# Shaping an antibody against glycine cleavage system H protein

A lysine on a loop between two strands is the landmark of this site. In H proteins, this lysine carries the lipoyl cofactor. Our target is glycine cleavage system H protein from unclassified Nitrosomonadales, and the binder is an antibody Fv. All structures and binding effects here are computed, and none is measured.

Target sequence: MRTINELKFSQDHVWLAHIDSNKYHLGITDFAQDLLGDIVFVDIKLNVAIPPNSPLGIIESVKTASDIVSPANIKVIGLNPLIEKSPETINDKPYETWICEITLDSDVEIDNLLNYEHYLDLIKE

Starting design: VH: EVQLQQSGAELVRPGALVKLSCKASGFTLTDRAIHWVKQRPEQGLEWIGWIAPRFGKTIYDPRFRGKASITADTSSNTAYLQLSSLTSEDAAVYYCATGPGGRAFLIGYWGQGTTLTVSA VL: DIQMTQSPSSLFASLGGKVTITCKASQDISRFLAWFQHKPGKGPRLLIHYASTLQPGIPSRFSGSGSGRDYSFSISNLEPEDIATYYCLQSHEGRTFGGGTKLEIK

In silico complex, binder last:
């Protein structure tokens, strides 16, 4: 079981969890899922390189549609099959329900991301 | 083939209540959002709201809160639009619509429309 | 609520010509904007979504562009079947149609 203190966070409410080698799981934060409301659809760009601050996909709730913004130079290599069947699981368990599996160009890119405590300071404002 | 078959034309009196239906075929209603849209010739298209039947959630445009009620019956694969306290301003063509594969922001498949006439 | 201002309300154009229709949102809608064709007696037809993505089966003479608050829709090489009313729809927060543009061809 991965703890929230092992995650890295972006200013755009995305989290990364290290899996092995250069592979990570990517999801959205509890704060993000709460703002969105009940999630009904996720569409992710597969097998293309995505620079930081660019959309890697779209997430849609009953209330709104929003871009999922990449936190680094990544490539999306797989979508979580659970998301295709049950995207609402993101609302229930946002830190367990990863959206996609990615590769990072370099591990140095995660050094600039926030830990959980710094992320909490970000969303207080 | 995705199809939305709407109920036939309605003629109703002011102050009455009406319930319009939208039967889906070619997909299961729980897999997609169903939108309702009002069309008057001089007013164009107005989005009323949508239902996400899987979650039992319904969202309305503020102009239709208290006027419209959107429901779904998954056993009959049918969505409904109920309009209450009818006035001449409610006389319109009403469309139901849905998107491909659970993409709620894409309203690509439309029913044929139901004409509602409100007579004194 | 997001307001959509669509211009012009009506157009006259010649066969083989080109027309451009615009929609301006009251706030940034992040390209969550679609364009529809509506003919009497039929349900609307989705032409373009996400500002510029053409729906399958729609001819390439239809195009869309824009970002932020400002969006454009164009039809080139106009044909008689293009006589219709055209609407934009924002889907960023809620759903708001533009006022429509009635296209007539002379």
């Amino acid at each position: 079981m991965r703890t929230i203190n092992e995650l890295k966070f972006s200013q755009d409410h995305v989290w990364l969890a290290h899996i092995d080698s250069n592979k990570y799981h990517l999801g959205i934060t509890d704060f993000a899922q709460d703002l969105l409301g009940d999630i009904v659809f996720v569409d992710i760009k597969l097998n293309v390189a995505i620079p930081p601050n660019s959309p890697l996909g779209i997430i849609e709730s009953v209330k709104t549609a929003s871009d999922i913004v990449s936190p680094a130079n990544i490539k999306v290599i797989g979508l979580n099959p659970l998301i295709e069947k049950s995207p609402e699981t993101i609302n229930d368990k946002p830190y367990e329900t990863w959206i996609c599996e990615i590769t990072l160009d370099s591990d140095v890119e995660i050094d600039n991301l926030l830990n959980y405590e710094h992320y909490l300071d970000l969303i207080k404002e | 083939e995705v199809q939305l078959q709407q109920s036939g034309a309605e003629l109703v009196r002011p102050g009455a209540l009406v319930k319009l239906s939208c039967k889906a075929s070619g997909f299961t209603l729980t897999d997609r959002a169903i939108h309702w849209v009002k069309q008057r010739p001089e007013q164009g298209l107005e989005w009323i709201g949508w239902i996400a039947p899987r979650f039992g959630k319904t969202i309305y445009d503020p102009r239709f809160r208290g006027k419209a009620s959107i429901t779904a019956d998954t056993s009959s694969n049918t969505a409904y639009l109920q309009l209450s306290s009818l006035t001449s301003e409610d006389a319109a063509v009403y469309y139901c619509a849905t998107g491909p594969g659970g993409r709620a922001f894409l309203i690509g498949y439309w029913g044929q429309g139901t004409t509602l006439t409100v007579s004194a | 609520d997001i307001q959509m201002t669509q211009s012009p309300s009506s157009l006259f154009a010649s066969l083989g010509g080109k027309v451009t229709i615009t929609c301006k949102a009251s706030q940034d809608i992040s390209r969550f904007l679609a364009w529809f064709q509506h003919k009497p007696g039929k349900g609307p037809r989705l032409l373009i979504h996400y500002a510029s993505t053409l729906q399958p089966g729609i001819p390439s003479r239809f195009s869309g562009s824009g970002s932020g608050r400002d969006y454009s829709f164009s039809i080139s090489n106009l044909e008689p079947e293009d006589i219709a009313t055209y609407y934009c729809l924002q889907s960023h927060e809620g759903r708001t149609f533009g006022g429509g543009t009635k296209l007539e061809i002379k």

Numbering runs sequentially along each chain, without an antibody scheme. Each mutant is made from the best design so far and compared with it.

## 1. Heavy-chain position 57

What follows from changing K to N at heavy-chain position 57?

Prediction: The mutant ranks lower, so K57 stays. The lysine forms a salt bridge with target D38, which the shorter, neutral asparagine cannot replace. That loss is a plausible cause, although the mutant has no reliable modelled pose.

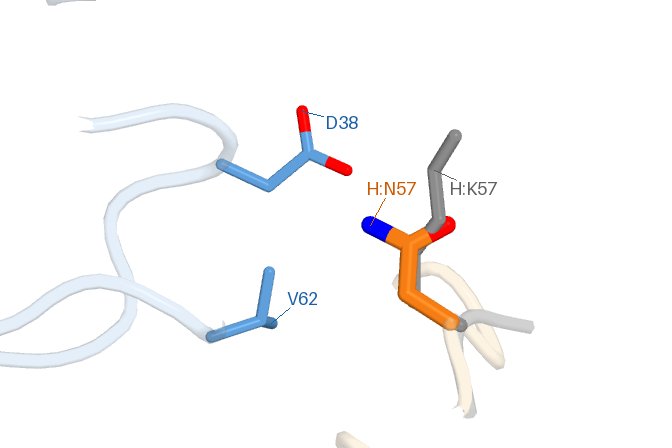
Heavy-chain K to N at position 57, overlaid on the earlier pose near target D38 and V62, with the old side chain gray, the new orange and target residues blue. Each close-up shows one of several predicted models, with close polar atoms joined by dashes; some don't hold up in repeat predictions, and the text doesn't count them.

## 2. Heavy-chain position 104

How does A to K at heavy-chain position 104 fare?

Prediction: The predicted effect is negative, and alanine remains. Its backbone hydrogen-bonds to target E60. The mutant cannot be placed confidently; perhaps a long, charged side chain fits poorly here, even near an acid.

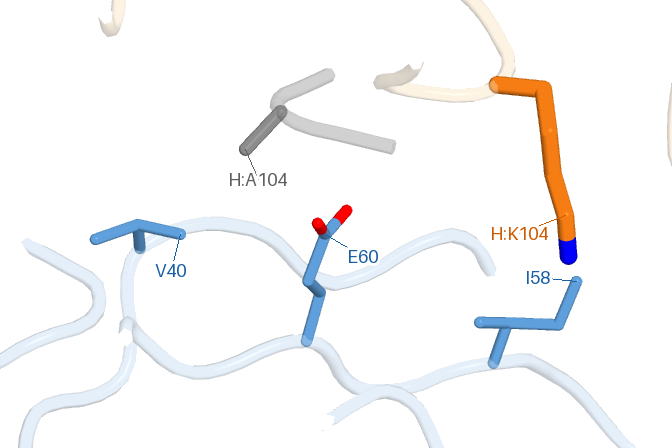
Heavy-chain A to K at position 104, overlaid on the earlier pose near target V40, I58 and E60.

## 3. Light-chain position 92

What about H to Y at light-chain position 92?

Prediction: Predicted binding is weaker, and the mutation is dropped. Histidine hydrogen-bonds with target T64 and A65, largely through backbone atoms. A larger ring may disturb this close approach, but the mutant's pose is uncertain.

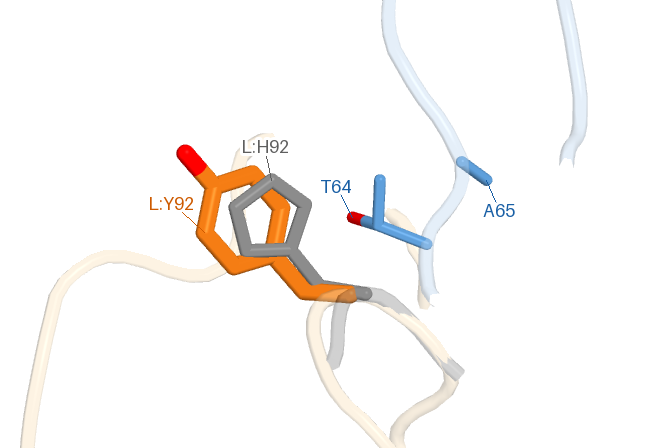
Light-chain H to Y at position 92, overlaid on the earlier pose near target T64 and A65.

## 4. Heavy-chain 54, 57 and 101, light-chain 93

What happens when heavy-chain R to H at position 54, K to H at 57 and G to Y at 101 join light-chain E to Y at 93?

Prediction: This mutant scores below the starting design and is set aside. It replaces residues that bond to the target's K85 backbone and D38, while adding rings where contact was marginal. No dependable pose emerges, and no single mutation can be blamed.

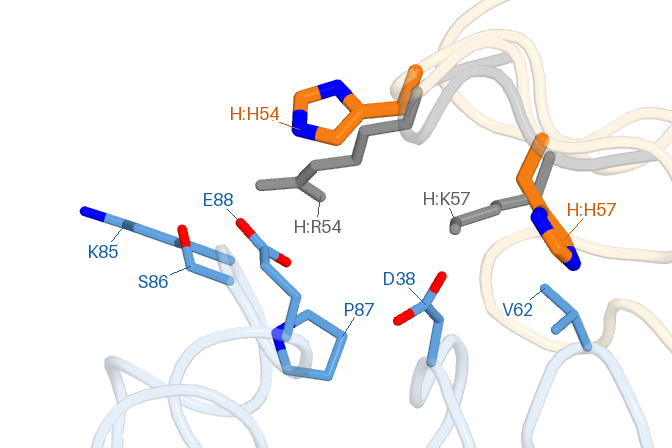
Heavy-chain R to H at position 54 and K to H at 57, overlaid on the earlier pose near target D38, V62 and K85.

## 5. Light-chain position 92

What does H to K at light-chain position 92 do?

Prediction: Predicted binding is much stronger, making this the best design so far. Lysine keeps the same hydrogen bonds with target T64 and A65, including the backbone pairing with A65. The contacts therefore do not explain the gain.

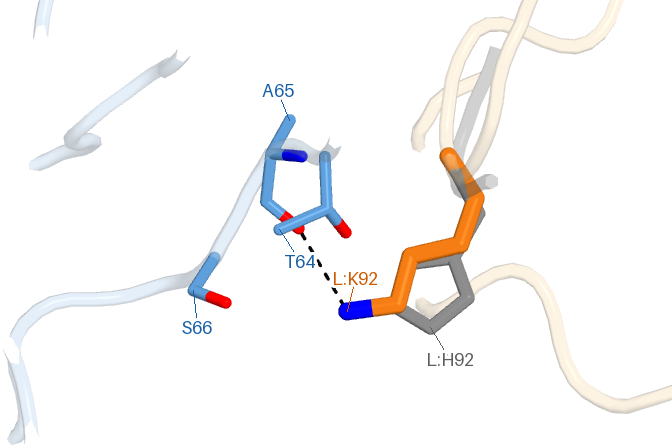
Light-chain H to K at position 92, beside target T64, A65 and S66.

## 6. Heavy-chain 57, 103 and 105, light-chain 32

How do heavy-chain K to L at position 57, R to F at 103 and F to H at 105 combine with light-chain F to L at 32?

Prediction: The mutant ranks far lower and is discarded. The salt bridges to target D38 and D43 lose their positive partners. Also replaced are two phenylalanines that together cover target I58, E60, A65 and S66. Any of these changes could matter, and the new pose is unresolved.

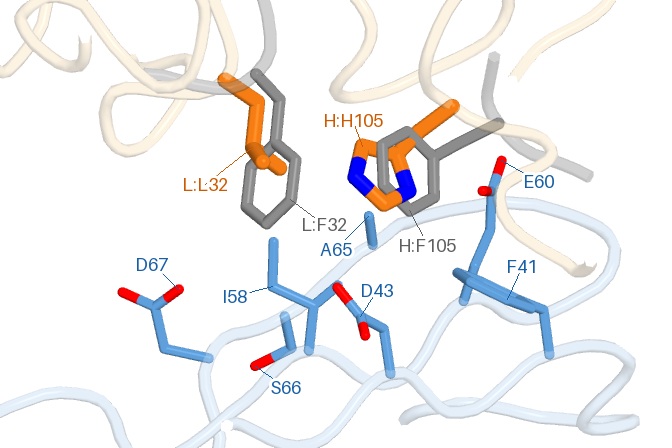
Heavy-chain F to H at position 105 and light-chain F to L at 32, near target I58, E60, A65 and S66.

## 7. Heavy-chain position 54

What comes of R to K at heavy-chain position 54?

Prediction: Predicted binding is essentially unchanged, so arginine stays. Both residues hydrogen-bond to the backbone of target K85. Lysine adds a salt bridge with target E88, showing that an extra contact need not bring a gain.

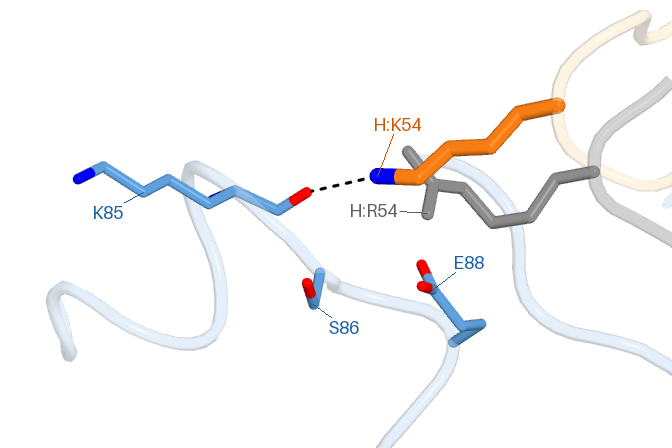
Heavy-chain R to K at position 54, beside target K85, S86 and E88.

## 8. Heavy-chain position 104

How does A to P at heavy-chain position 104 compare?

Prediction: The predicted effect is positive, and proline is carried forward. Both residues rest against target F41, but their neighbours rearrange. Heavy-chain R103 switches its salt bridge from target D43 to E60. Heavy-chain F105 meets target V40, giving up its contact with I58 and its backbone bond to E60. Proline's restricted backbone may steady this alternative loop shape.

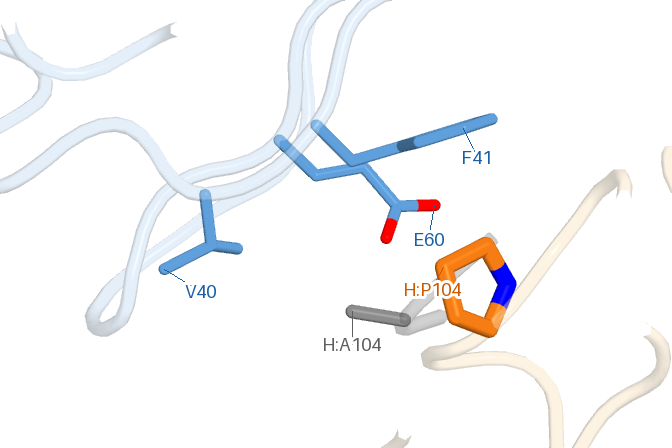
Heavy-chain A to P at position 104, beside target V40, F41 and E60.

## 9. Light-chain position 50

What is the effect of Y to R at light-chain position 50?

Prediction: Predicted binding is reduced, so tyrosine remains. It lies against target I58 and hydrogen-bonds to D67, whereas arginine offers only a salt bridge to D67. Charge pairing apparently does not repay the lost packing.

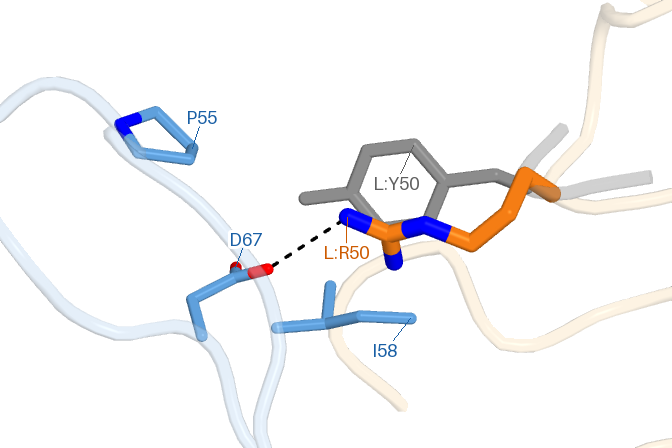
Light-chain Y to R at position 50, beside target P55, I58 and D67.

## 10. Heavy-chain 103 and 104, light-chain 50 and 94

What if heavy-chain R to I at position 103 and P to L at 104 accompany light-chain Y to K at 50 and G to A at 94?

Prediction: The mutant scores far below the best design so far and is not kept. Isoleucine loses the salt bridge to target E60 and only grazes F41, which leucine still contacts. Lysine pairs with target D67 without covering I58, and alanine, like glycine, just brushes target K63. The pose also shifts, further obscuring individual effects.

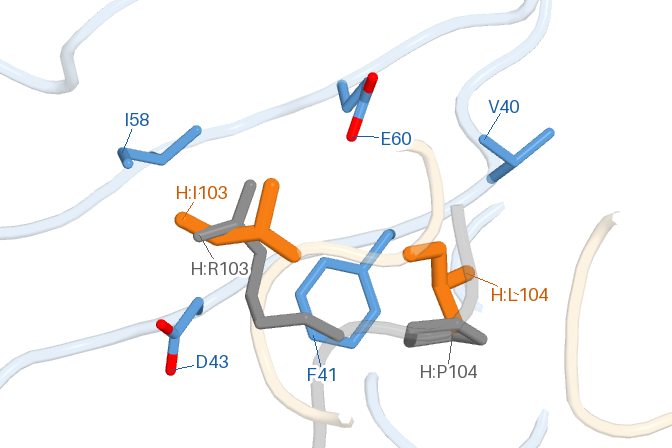
Heavy-chain R to I at position 103 and P to L at 104, near target F41, D43 and E60.

## 11. Heavy-chain 55, 59, 103 and 105

Where do heavy-chain F to D at position 55, I to L at 59, R to G at 103 and F to H at 105 lead?

Prediction: Predicted binding is weaker, and none is retained. Aspartate loses the packing against target V40, glycine gives up the salt bridge to target E60, and position 59 still only skims target V62. Histidine trades target V40 and F41 for hydrogen bonds and packing with E60, which heavy-chain P104 now also touches. These gains seem insufficient to offset the losses.

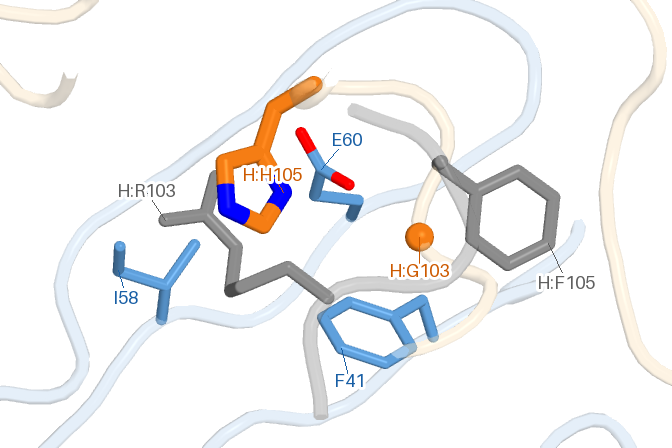
Heavy-chain F to H at position 105 and R to G at 103, with the old binder overlaid on the new pose near target F41, I58 and E60.

## 12. Heavy-chain 50 and 59, light-chain 93 and 94

What results from heavy-chain W to Y at position 50 and I to L at 59, plus light-chain E to L at 93 and G to L at 94?

Prediction: The mutant ranks higher, and all four mutations are kept. Tyrosine preserves tryptophan's packing against target V62 and adds a hydrogen bond to its backbone. The other positions previously made only glancing contact. Now heavy-chain L59 sits against target V62 and K63, the landmark lysine, while light-chain L93 packs against that lysine and light-chain L94 pairs backbones with it. Closer enclosure of this loop probably helps, though no mutation can be credited alone.

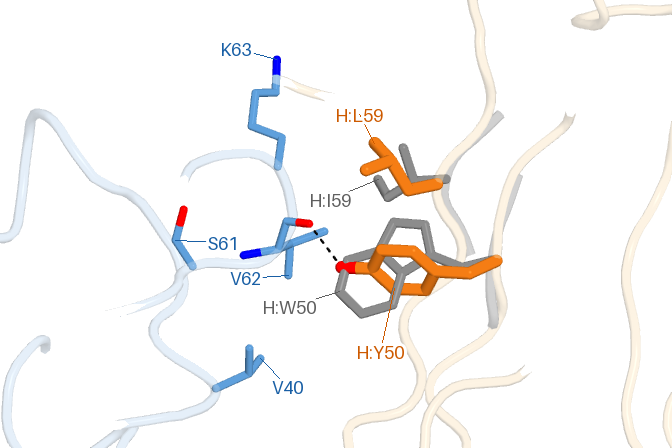
Heavy-chain W to Y at position 50 and I to L at 59, near target S61, V62 and K63.

## 13. Heavy-chain position 54

How does R to L at heavy-chain position 54 turn out?

Prediction: The predicted effect is strongly negative, so arginine stays. It now hydrogen-bonds to the backbones of target E84 and K85. Unlike arginine or lysine, leucine has no side-chain donor, a likely explanation, although its pose is unreliable.

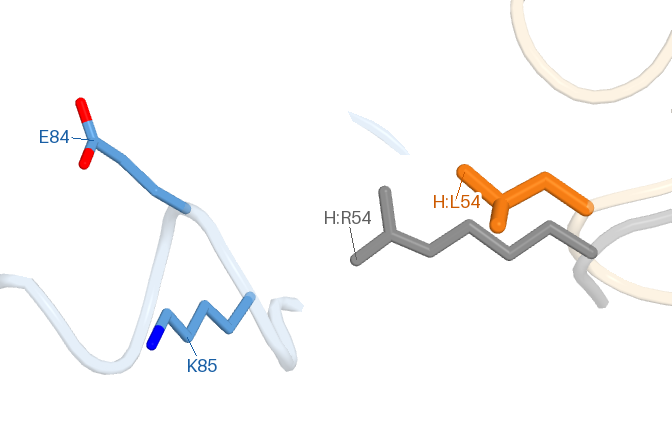
Heavy-chain R to L at position 54, beside target E84 and K85.

## 14. Heavy-chain position 55

What does F to M at heavy-chain position 55 bring?

Prediction: Predicted binding is greatly reduced, and phenylalanine remains. Its ring lies against target V40 and P87, whereas methionine finds no lasting contact. Heavy-chain Y50 and K57 also lose packing against target V62 and D38, and heavy-chain R54 loses its bond to target K85. The rigid ring may brace this whole region.

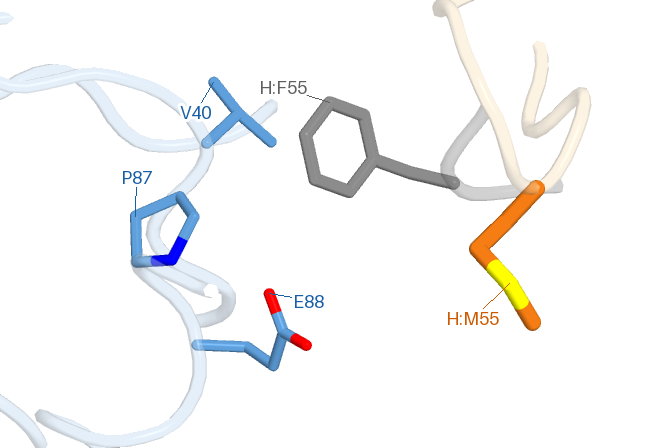
Heavy-chain F to M at position 55, beside target V40, P87 and E88.

## What this target wants

Mutant 12 is the overall best, ranking far above the start with a confidently predicted interface. It carries the new residues Y50, L59 and P104 in the heavy chain and K92, L93 and L94 in the light chain.

Final design: VH: EVQLQQSGAELVRPGALVKLSCKASGFTLTDRAIHWVKQRPEQGLEWIGYIAPRFGKTLYDPRFRGKASITADTSSNTAYLQLSSLTSEDAAVYYCATGPGGRPFLIGYWGQGTTLTVSA VL: DIQMTQSPSSLFASLGGKVTITCKASQDISRFLAWFQHKPGKGPRLLIHYASTLQPGIPSRFSGSGSGRDYSFSISNLEPEDIATYYCLQSKLLRTFGGGTKLEIK

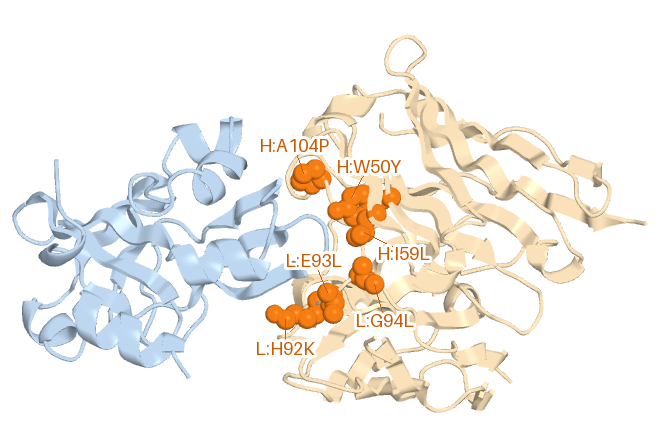
The final complex, with the target pale blue, the binder pale orange and the changed side chains as orange spheres.

The predictions favor hydrophobic cover for target V40 and F41, supplied by aromatic heavy-chain F55 and F105 and compact P104. Light-chain F32 and Y50 provide rings over target I58, with the tyrosine also bonding to target D67. Long, basic heavy-chain side chains serve the polar sites: K57 for target D38, R103 for target E60, and arginine or lysine at 54 for the target's K85 backbone.

Around the target's V62 and K63 loop, the favored combination is heavy-chain Y50 and L59 with light-chain L93 and L94, alongside light-chain K92 bonding to target A65 and S66. The predictions argue against removing the basic side chains, replacing the rings at heavy-chain 55 or light-chain 50, or placing lysine at heavy-chain 104 or tyrosine at light-chain 92.